Student: I want to learn what makes a small protein bind DndE, a DNA sulfur modification protein from Methanobrevibacter. Here are the sequences I start from.

Target, DndE: MAEGRRIYFDDEDEEKYNKLKTVKIFEKNKTNIDLFSLALIIGLKSGIRTPLGDSARGRVRESTINSSITKYLMMAIAVEEQGINVLANEDDYFKISEEYAKTGIGLLESKYVSEGSNLLDSMEMELVEFYDNKKIDQEE

Starting binder, 72 residues: MSKEELTEEERERREKDRERIKKLTDEIKKLAELYLEERGLDEEELEEEFERLMRRAARRIIRWILYSFLFN

Backbone model:
């Protein structure tokens, strides 16, 4: 029986997750794993990883992670950065994604508060561009 | 395009994407197990194929996640 790895947040980031859960546009996507997944994508797009601090604690249970498609995105990100051998060390591929998500949750909170912009409309535009970019499909 | 106008067509599209993502993640899992277990294969060829599959999976999973925020 496999022992689970949790997803870790710092205390200060947990406050950001809790604040974002109260925002109306996230009403249907209120869980920590949902917000982690979005933060991971935003952080990945930025290209910036932020190391976790000493207050980091497990905040997303193993059962939630194992039922989420996000686990396979985390594996893919790590393989792209360090090659396939990273998958032999569960902590290693979790840590890469946790660091991207730390950057991303900060960007998400900042952008949502400071710009007053419709963040989801901006992401919709990026998704359309992603599918219209034939270089990405051809690089397969 | 209005988010409300995509309900039925988008539901069908998401179901197809879910099935494709599941198939890709199963392939990734199989290849990862083979690569980690079999060190005698042509590692360079196998690694290249695995990384290609991982990139495709990542793109589809990113789409799935973004759609969950945009449309439901």
């Amino acid at each position: 029986m496999a022992e689970g790895r949790r997803i870790y947040f710092d205390d200060e980031d947990e406050e950001k997750y809790n604040k974002l859960k109260t925002v109306k546009i996230f009403e249907k996507n209120k869980t920590n794993i949902d917000l982690f997944s979005l933060a991971l994508i935003i952080g990945l797009k930025s290209g910036i990883r932020t190391p976790l601090g000493d207050s980091a604690r497990g905040r997303v249970r193993e059962s939630t992670i194992n039922s989420s498609i996000t686990k396979y995105l985390m594996m893919a990100i790590a393989v792209e950065e360090q090659g396939i051998n990273v998958l032999a060390n569960e902590d290693d591929y979790f840590k890469i994604s946790e660091e991207y998500a730390k950057t991303g949750i900060g960007l998400l909170e900042s952008k949502y508060v400071s710009e007053g912009s419709n963040l989801l409309d901006s992401m919709e535009m990026e998704l359309v561009e992603f599918y219209d970019n034939k270089k990405i499909d051809q690089e397969e | 395009m209005s988010k409300e106008e995509l309900t039925e067509e988008e539901r069908e599209r998401r179901e197809k994407d879910r099935e494709r993502i599941k198939k890709l993640t199963d392939e990734i899992k199989k290849l990862a197990e083979l690569y980690l277990e079999e060190r005698g294969l042509d590692e360079e060829e196998l690694e290249e194929e695995f990384e290609r599959l991982m990139r495709r999976a990542a793109r589809r999973i990113i789409r799935w996640i973004l759609y969950s925020f945009l449309f439901n």

Which surface of the target does the binder cover?

Tutor: A mostly helical one. Target residues such as Leu35, Leu38, Ile41, Ile69, Leu73, Ile84 and Leu127 offer oily side chains, while Glu80, Asp137 and Glu139 add negative charge and Lys28 and Lys30 positive charge. The binder lays two helices across this surface. Everything we discuss, structures and outcomes alike, is computed from a model's own scoring of the interface, not measured, so whether any design really binds is unknown.

Student: I take the starting design as the template. I would be grateful to learn whether the p.Ile61Glu variant is expected to keep, gain or lose binding to the target.

Tutor: It is likely to lose binding, so the template stays. Ile61, on the binder's second helix, rests against the target's Ile69, Tyr72 and Leu73. With Glu61 the model no longer settles on a confident pose, so no new contacts can be read. A likely reason is that a charged side chain is poorly suited to an oily pocket.

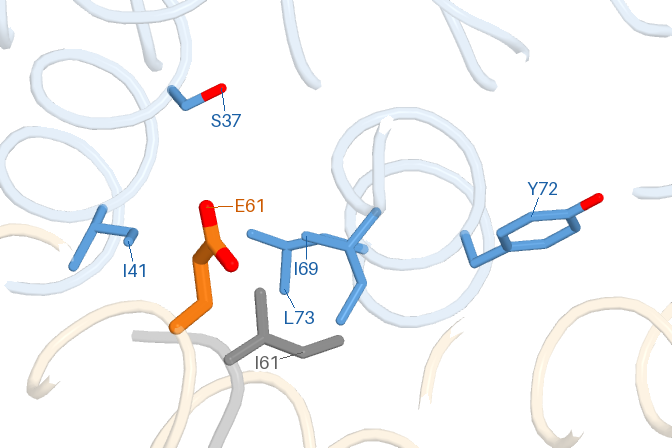
p.Ile61Glu, with the old side chain in gray, the new one in orange, and target residues Ile69, Tyr72 and Leu73 among those in blue. Only one of the repeated predictions is pictured each time, with dashes for its possible hydrogen bonds; the text follows the consensus of the predictions, so the two can differ.

Student: Is p.Tyr67Trp, also on the second helix, a gain-of-affinity substitution?

Tutor: No, predicted affinity is essentially unchanged, and the template stays. Tyr67 sits against the target's Leu127, and Trp67 does the same. Elsewhere, the binder's Ile28 picks up Tyr72 while its Phe69 lets go of Leu35. Perhaps one large aromatic ring simply stands in for another here.

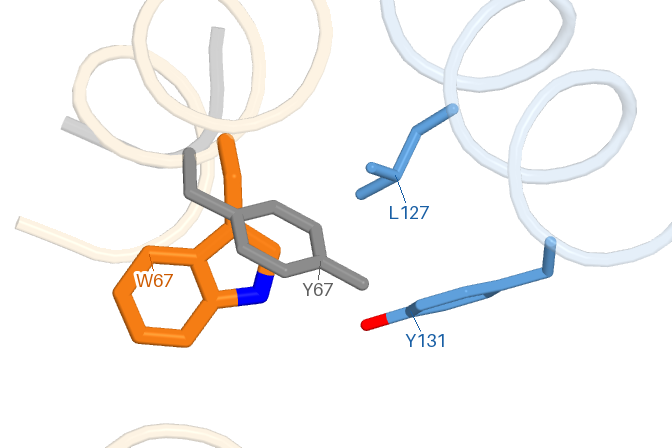
p.Tyr67Trp beside target residues Leu127 and Tyr131.

Student: Would you be able to tell me whether p.Tyr35Arg damages the interface between this binder and the target?

Tutor: No, binding likely holds, at about the template's level, so nothing is carried forward. Tyr35, on the first helix, lies against the target's Ile84. Arg35 still reaches that residue, though the binder's Glu47 loses its own contact with it. The carbon chain of arginine may cover Ile84 well enough to replace the ring.

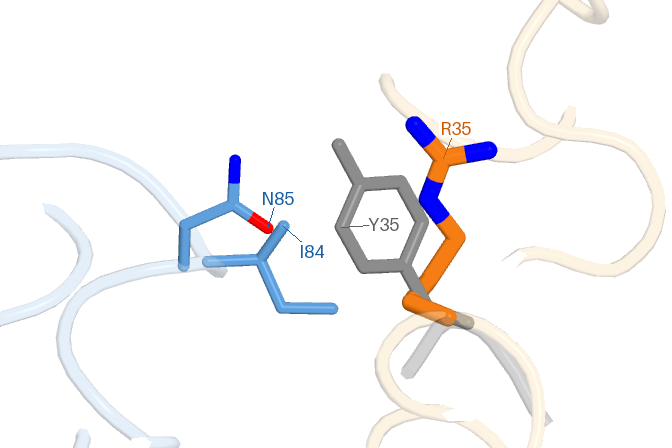
p.Tyr35Arg beside target residues Ile84 and Asn85.

Student: Tell me whether p.Arg59Leu/p.Leu70Ile affects how the binder binds the target.

Tutor: It doesn't appear to: predicted binding is about the same, and the template is kept. Both positions are on the second helix. Arg59 forms a salt bridge with the target's Glu139; Leu59 gives that up and leans on Phe130, Lys134 and Ile136 instead. Leu70 touches Leu127, and Ile70 touches Glu124 as well. The lost charge pair may be offset by new oily contact, but the pair of changes can't be separated.

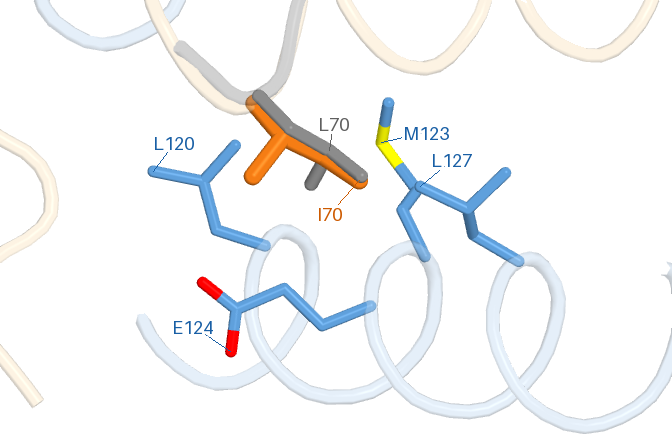
p.Leu70Ile, from the double variant, beside target residues Leu120, Met123, Glu124 and Leu127.

Student: Should I expect p.Arg60Tyr to boost binding?

Tutor: Yes, a boost is likely, and Tyr60 joins the template. On the second helix, Arg60 has no steady contact with the target. Tyr60 rests on Ile136 and hydrogen-bonds to Glu140. On the first helix, Arg13 gains a salt bridge with Asp137 and Arg20 settles against Glu140. Tyrosine probably helps because it is both oily and polar, which suits this mixed edge of the target.

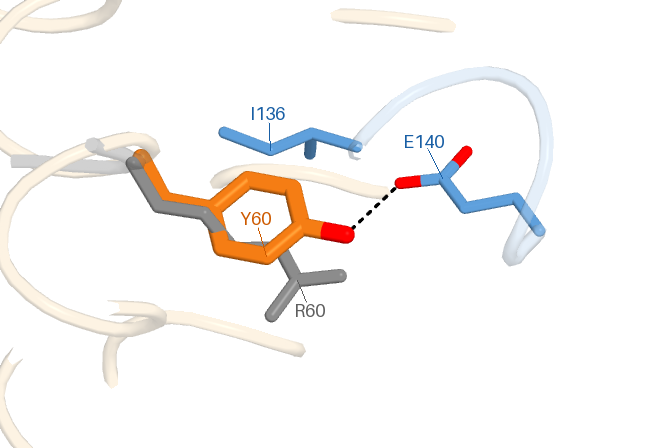
p.Arg60Tyr beside target residues Ile136 and Glu140.

Student: Back to position 61, on the new template. I'd be grateful to learn whether p.Ile61Ala is expected to keep, gain or lose binding.

Tutor: It is likely to lose binding, and Ile61 stays. The isoleucine again covers the target's Ile69, Tyr72 and Leu73; with alanine, the model can't place the side chain's contacts confidently. Alanine is uncharged but small, so it probably leaves too little bulk to fill the space.

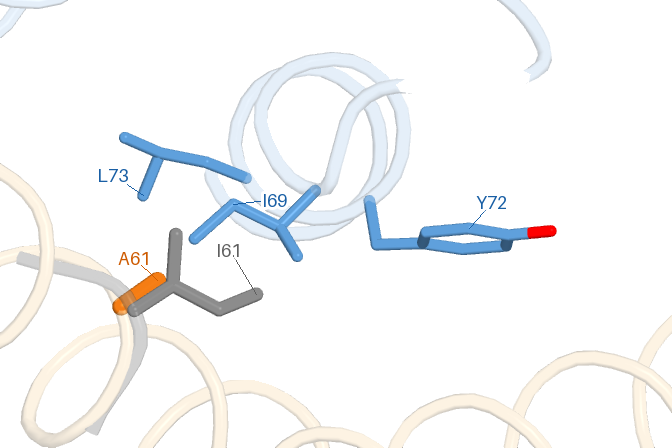
p.Ile61Ala beside target residues Ile69, Tyr72 and Leu73.

Student: And position 60: is p.Tyr60Asn a gain-of-affinity substitution?

Tutor: No, it is predicted to reduce affinity, so Tyr60 stays. Its contact with Ile136 and its hydrogen bond to Glu140 both vanish, and Asn60 finds no steady partner. The binder's Arg13 and Arg20 also lose their salt bridges, with Asp137 and Glu140, and Glu51 leaves Val79, although Phe50 gains that residue. Asparagine is polar but short and lacks the ring, which may be why it can't replace tyrosine.

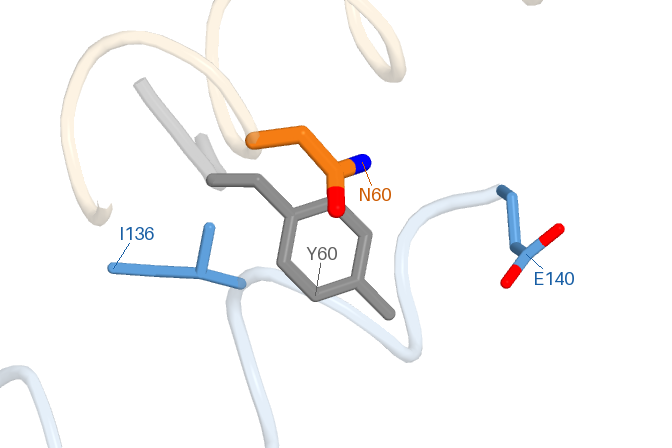
p.Tyr60Asn beside target residues Ile136 and Glu140.

Student: Would you be able to tell me whether p.Tyr35Ile damages the interface?

Tutor: No, it likely benefits binding, and Ile35 enters the template. The local contacts don't explain this. Tyr35 rests on the target's Ile84 and hydrogen-bonds to Asn85, whereas Ile35 only grazes Ile84. The visible gains lie on the second helix, where Leu66 and Tyr67 both reach Val128.

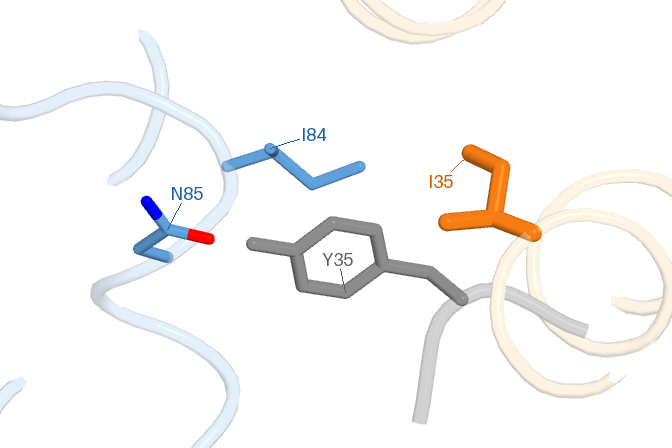
p.Tyr35Ile beside target residues Ile84 and Asn85.

Student: Does p.Ile62Leu, on the second helix, affect how the binder binds the target?

Tutor: It seems to: binding is predicted to weaken by a large margin, so Ile62 stays. Yet both side chains meet the same target residues, Ile41, Leu73 and Tyr131. Nearby, the backbone of Ser68 gains a hydrogen bond to Lys30, and Phe69 trades Asn29 for Lys30. The contact list doesn't account for the drop. Leucine branches differently from isoleucine, so a tightly packed spot might be sensitive to that shape.

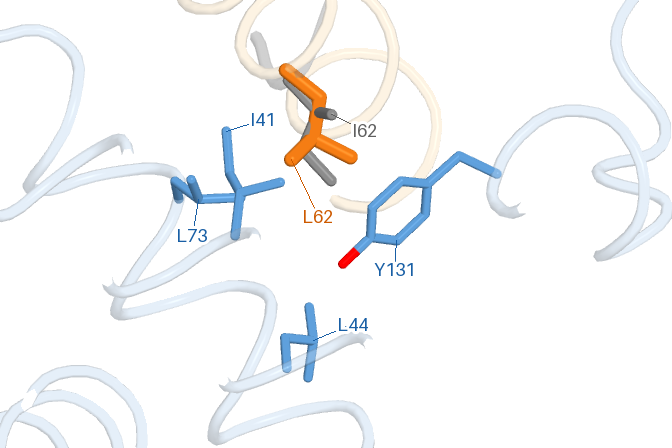
p.Ile62Leu beside target residues Ile41, Leu44, Leu73 and Tyr131.

Student: Should I expect p.Glu47Leu to boost binding?

Tutor: Yes, a boost is likely, and Leu47 is carried forward. This residue, on the second helix, lies against the target's Ile84 before and after the change. An oily side chain is probably a better match for isoleucine than a charged one. On the first helix, Arg20 also gains a salt bridge with Asp137.

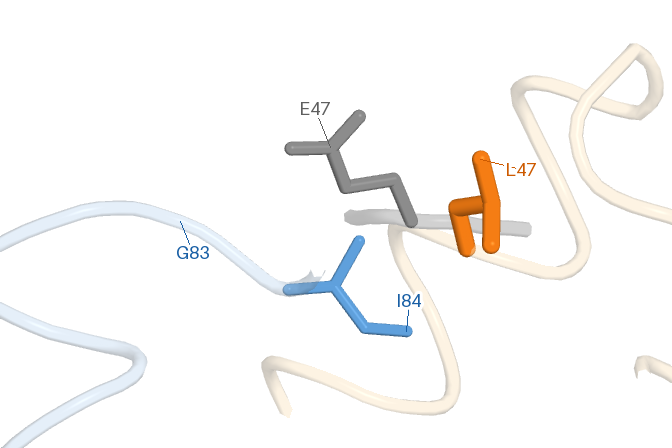
p.Glu47Leu beside target residues Gly83 and Ile84.

Student: I'd like to know whether the p.Ser2Glu/p.Met54Leu variant is expected to keep, gain or lose binding.

Tutor: It is likely to gain binding, and both changes join the template. Ser2, in the loop at the binder's start, has no steady contact, and Glu2 only grazes the target's Leu120. On the second helix, Met54 touches Met75 and Ala76; Leu54 keeps both and adds Tyr72 and Val79. Glu51 also reaches Ile84. Against that, Lys3 loses its salt bridge with Glu124, Arg20 loses the one with Asp137, and Asn72 leaves Lys28. The extra oily contact at 54 may contribute, but nothing isolates it from the change at 2.

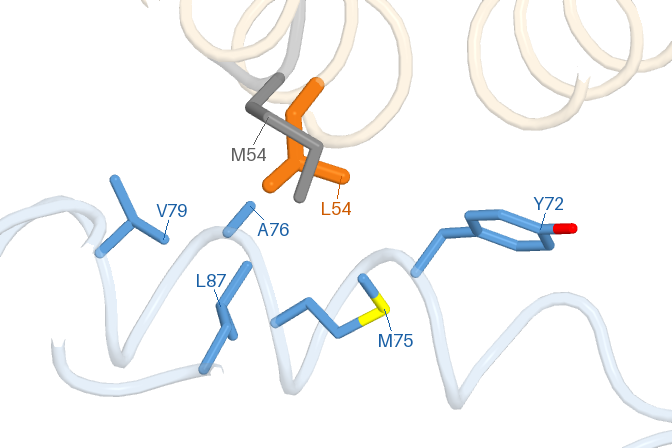
p.Met54Leu, from the double variant, beside target residues Tyr72, Met75, Ala76, Val79 and Leu87.

Student: Is p.Phe69Met/p.Leu70Phe, near the end of the second helix, a gain-of-affinity substitution?

Tutor: No, it is predicted to reduce affinity greatly, and the template stands. Phe69 sits among the target's Phe26, Asp34, Leu35 and Leu38; Met69 swaps Leu35 for Lys30. Leu70 meets Leu120, Met123 and Glu124, while Phe70 meets Ile25, Leu38, Leu120 and Glu124. Several contacts appear elsewhere, so a simple count doesn't explain the fall. Losing the ring at 69 may matter, but this pair alone can't show which change is to blame.

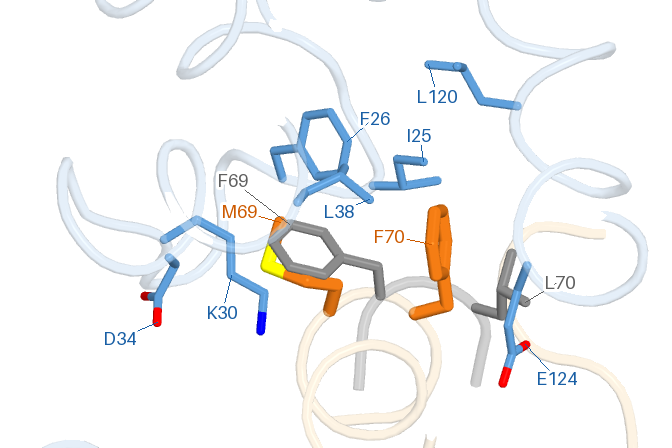
p.Phe69Met/p.Leu70Phe beside target residues including Phe26, Lys30, Asp34, Leu38, Leu120 and Glu124.

Student: Would p.Glu12Lys, on the first helix, damage the interface?

Tutor: No, binding likely holds, about level with the template, which is kept. Neither Glu12 nor Lys12 has a steady contact with the target. Arg20 regains its salt bridge with Asp137, but the binder's Asp17 now lies near that same acidic residue, an unfavorable pairing of like charges. A position that faces away from the target probably has little direct say in binding.

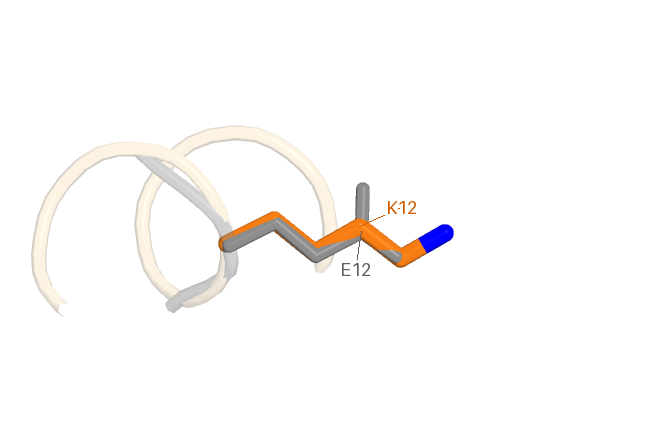
p.Glu12Lys, with no target residue close enough to be drawn.

Student: Tell me whether p.Phe69Met, on its own this time, affects how the binder binds the target.

Tutor: It seems to: binding is predicted to weaken greatly, so Phe69 stays. Met69 still touches Phe26, Asp34, Leu35 and Leu38, just as phenylalanine does. Elsewhere, Glu51 loses Ile84 and Leu54 loses Val79, while Phe50 gains Met75 and Phe71 gains Glu124. Since methionine is oily too, the missing aromatic ring is a plausible reason. This change is enough by itself to bring a large predicted loss.

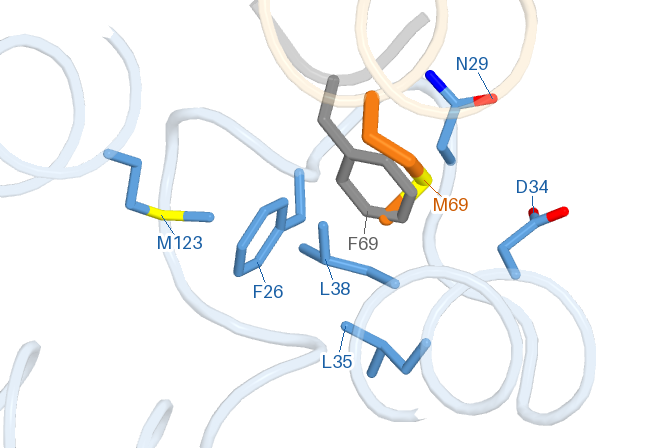
p.Phe69Met beside target residues Phe26, Asn29, Asp34, Leu35, Leu38 and Met123.

Student: Should I expect p.Met1Gln/p.Thr25Ile/p.Phe50Leu/p.Arg59His to boost binding?

Tutor: Yes, a boost is likely, and all four enter the template. In the starting loop, Met1 touches Asp121 and pairs with Ser117 backbone to backbone. Gln1 reaches Ile25, Ser117, Asn118, Leu119 and Leu120, and its side chain hydrogen-bonds to the backbone of Ser117 and Leu120. On the first helix, Thr25 touches Tyr72, and Ile25 adds Ile69. On the second, Leu50 keeps Ile84 but loses Leu87, and His59 stays on Ile136 as arginine does. Leu54 gives up Tyr72 and Val79, and Glu4 now sits near Asp121, like charge to like. The polar reach of Gln1 and the oilier residue at 25 may both help, but the four can't be untangled.

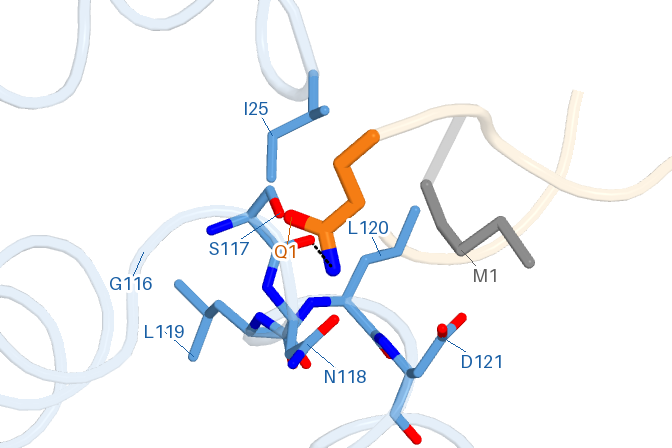
p.Met1Gln, from the quadruple variant, beside target residues including Ile25, Ser117, Asn118, Leu119 and Leu120.

Student: I'd be glad to learn whether p.Ile28Val, on the first helix, is expected to keep, gain or lose binding.

Tutor: It is likely to lose binding, so Ile28 stays. Both side chains rest on the target's Tyr72, but valine is smaller and may fill the space less well. In the loop, Gln1 loses its side-chain hydrogen bond to the backbone of Ser117, and Lys3 leaves Leu120.

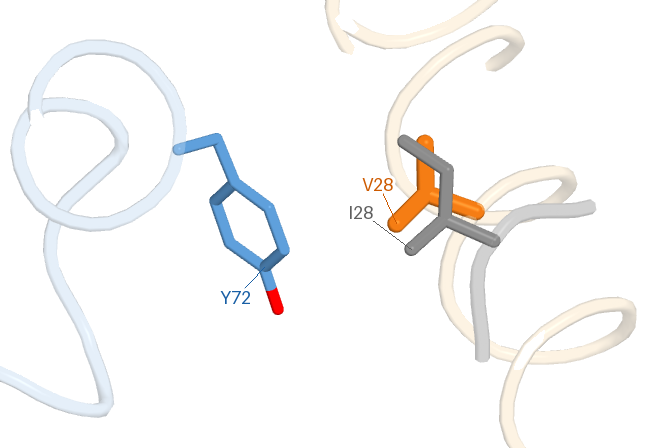
p.Ile28Val beside target residue Tyr72.

Student: Is p.Leu70Phe, without any change at 69, a gain-of-affinity substitution?

Tutor: No, predicted affinity is about unchanged, and Leu70 stays. Phe70 keeps the target's Leu120, Met123 and Glu124 and adds Leu127, while Glu4 moves away from Asp121. Both side chains are large and oily, so this patch probably accepts either.

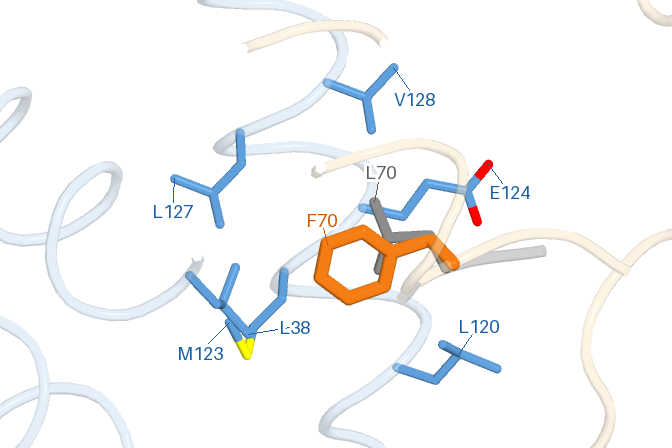
p.Leu70Phe beside target residues including Leu120, Met123, Glu124 and Leu127.

Student: Would p.Leu50Pro/p.His59Asn/p.Ile62Val/p.Arg63Glu, all on the second helix, damage the interface?

Tutor: Yes, binding likely suffers badly, and the template stays. Pro50 only grazes Ile84, where Leu50 rests firmly. Asn59 swaps Ile136 for Lys134. Val62 keeps Ile41 and Leu73 but trades Tyr131 for Phe130. Glu63 replaces a salt bridge with Asp137 by one with Lys134. The whole pose shifts, and Gln1 loses its hydrogen bonds to the backbone of Ser117 and Leu120. Proline tends to disrupt helices, which could contribute, but no single change can be blamed.

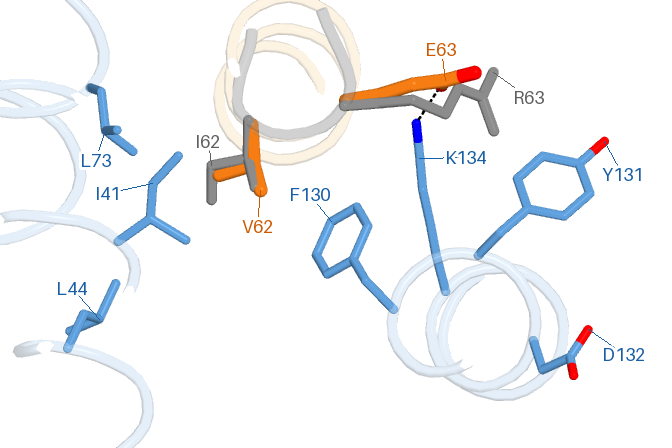
p.Ile62Val/p.Arg63Glu, from the quadruple variant, beside target residues including Ile41, Leu73, Phe130, Asp132 and Lys134.

Student: So which design is the best overall?

Tutor: The template as it now stands, predicted to bind far better than the starting design. It carries Gln1, Glu2, Ile25, Ile35, Leu47, Leu50, Leu54, His59 and Tyr60. In its final pose, Tyr60 hydrogen-bonds to Asp137.

Final binder: QEKEELTEEERERREKDRERIKKLIDEIKKLAELILEERGLDEEELLEELERLLRRAAHYIIRWILYSFLFN

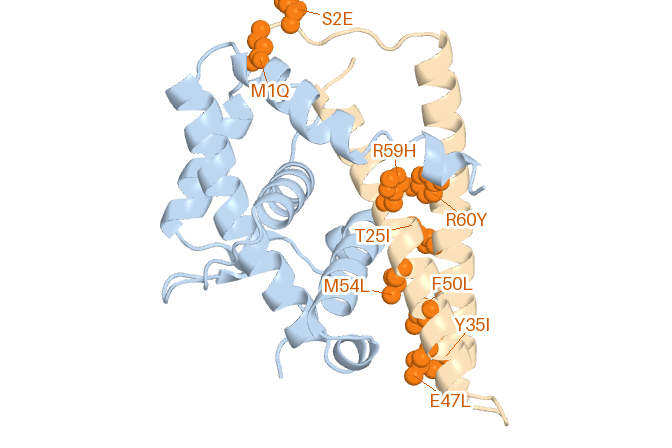
The whole final complex, with the target in pale blue, the binder in pale orange, and the side chains that differ from the start as orange spheres.

Student: What does this target want from a binder, then?

Tutor: The predictions favor an oily core on the second helix. Position 61 wants a bulky, uncharged side chain: isoleucine holds Ile69, Tyr72 and Leu73, while glutamate and alanine both fail. Position 62 favors isoleucine; leucine costs a lot, and valine appears only in a poor combination. Position 69 favors phenylalanine over methionine. On the first helix, position 28 prefers isoleucine to valine.

Around that core, leucine at 47 suits Ile84, and tyrosine at 60 suits the mixed edge near Ile136, Asp137 and Glu140. Isoleucine at 35 is favored, though its contacts don't say why. Gln1, Ile25 and Leu54 look promising, but each arrives with other changes, so their separate worth is open. Positions 12, 67 and 70 tolerate the single swaps tried.

What to avoid is charge or a small side chain at 61, and reshaping 62 or 69 even when the contacts look intact. Be wary, too, of proline at 50 and of reversing the charge at 63, though those two are tested only together with other changes.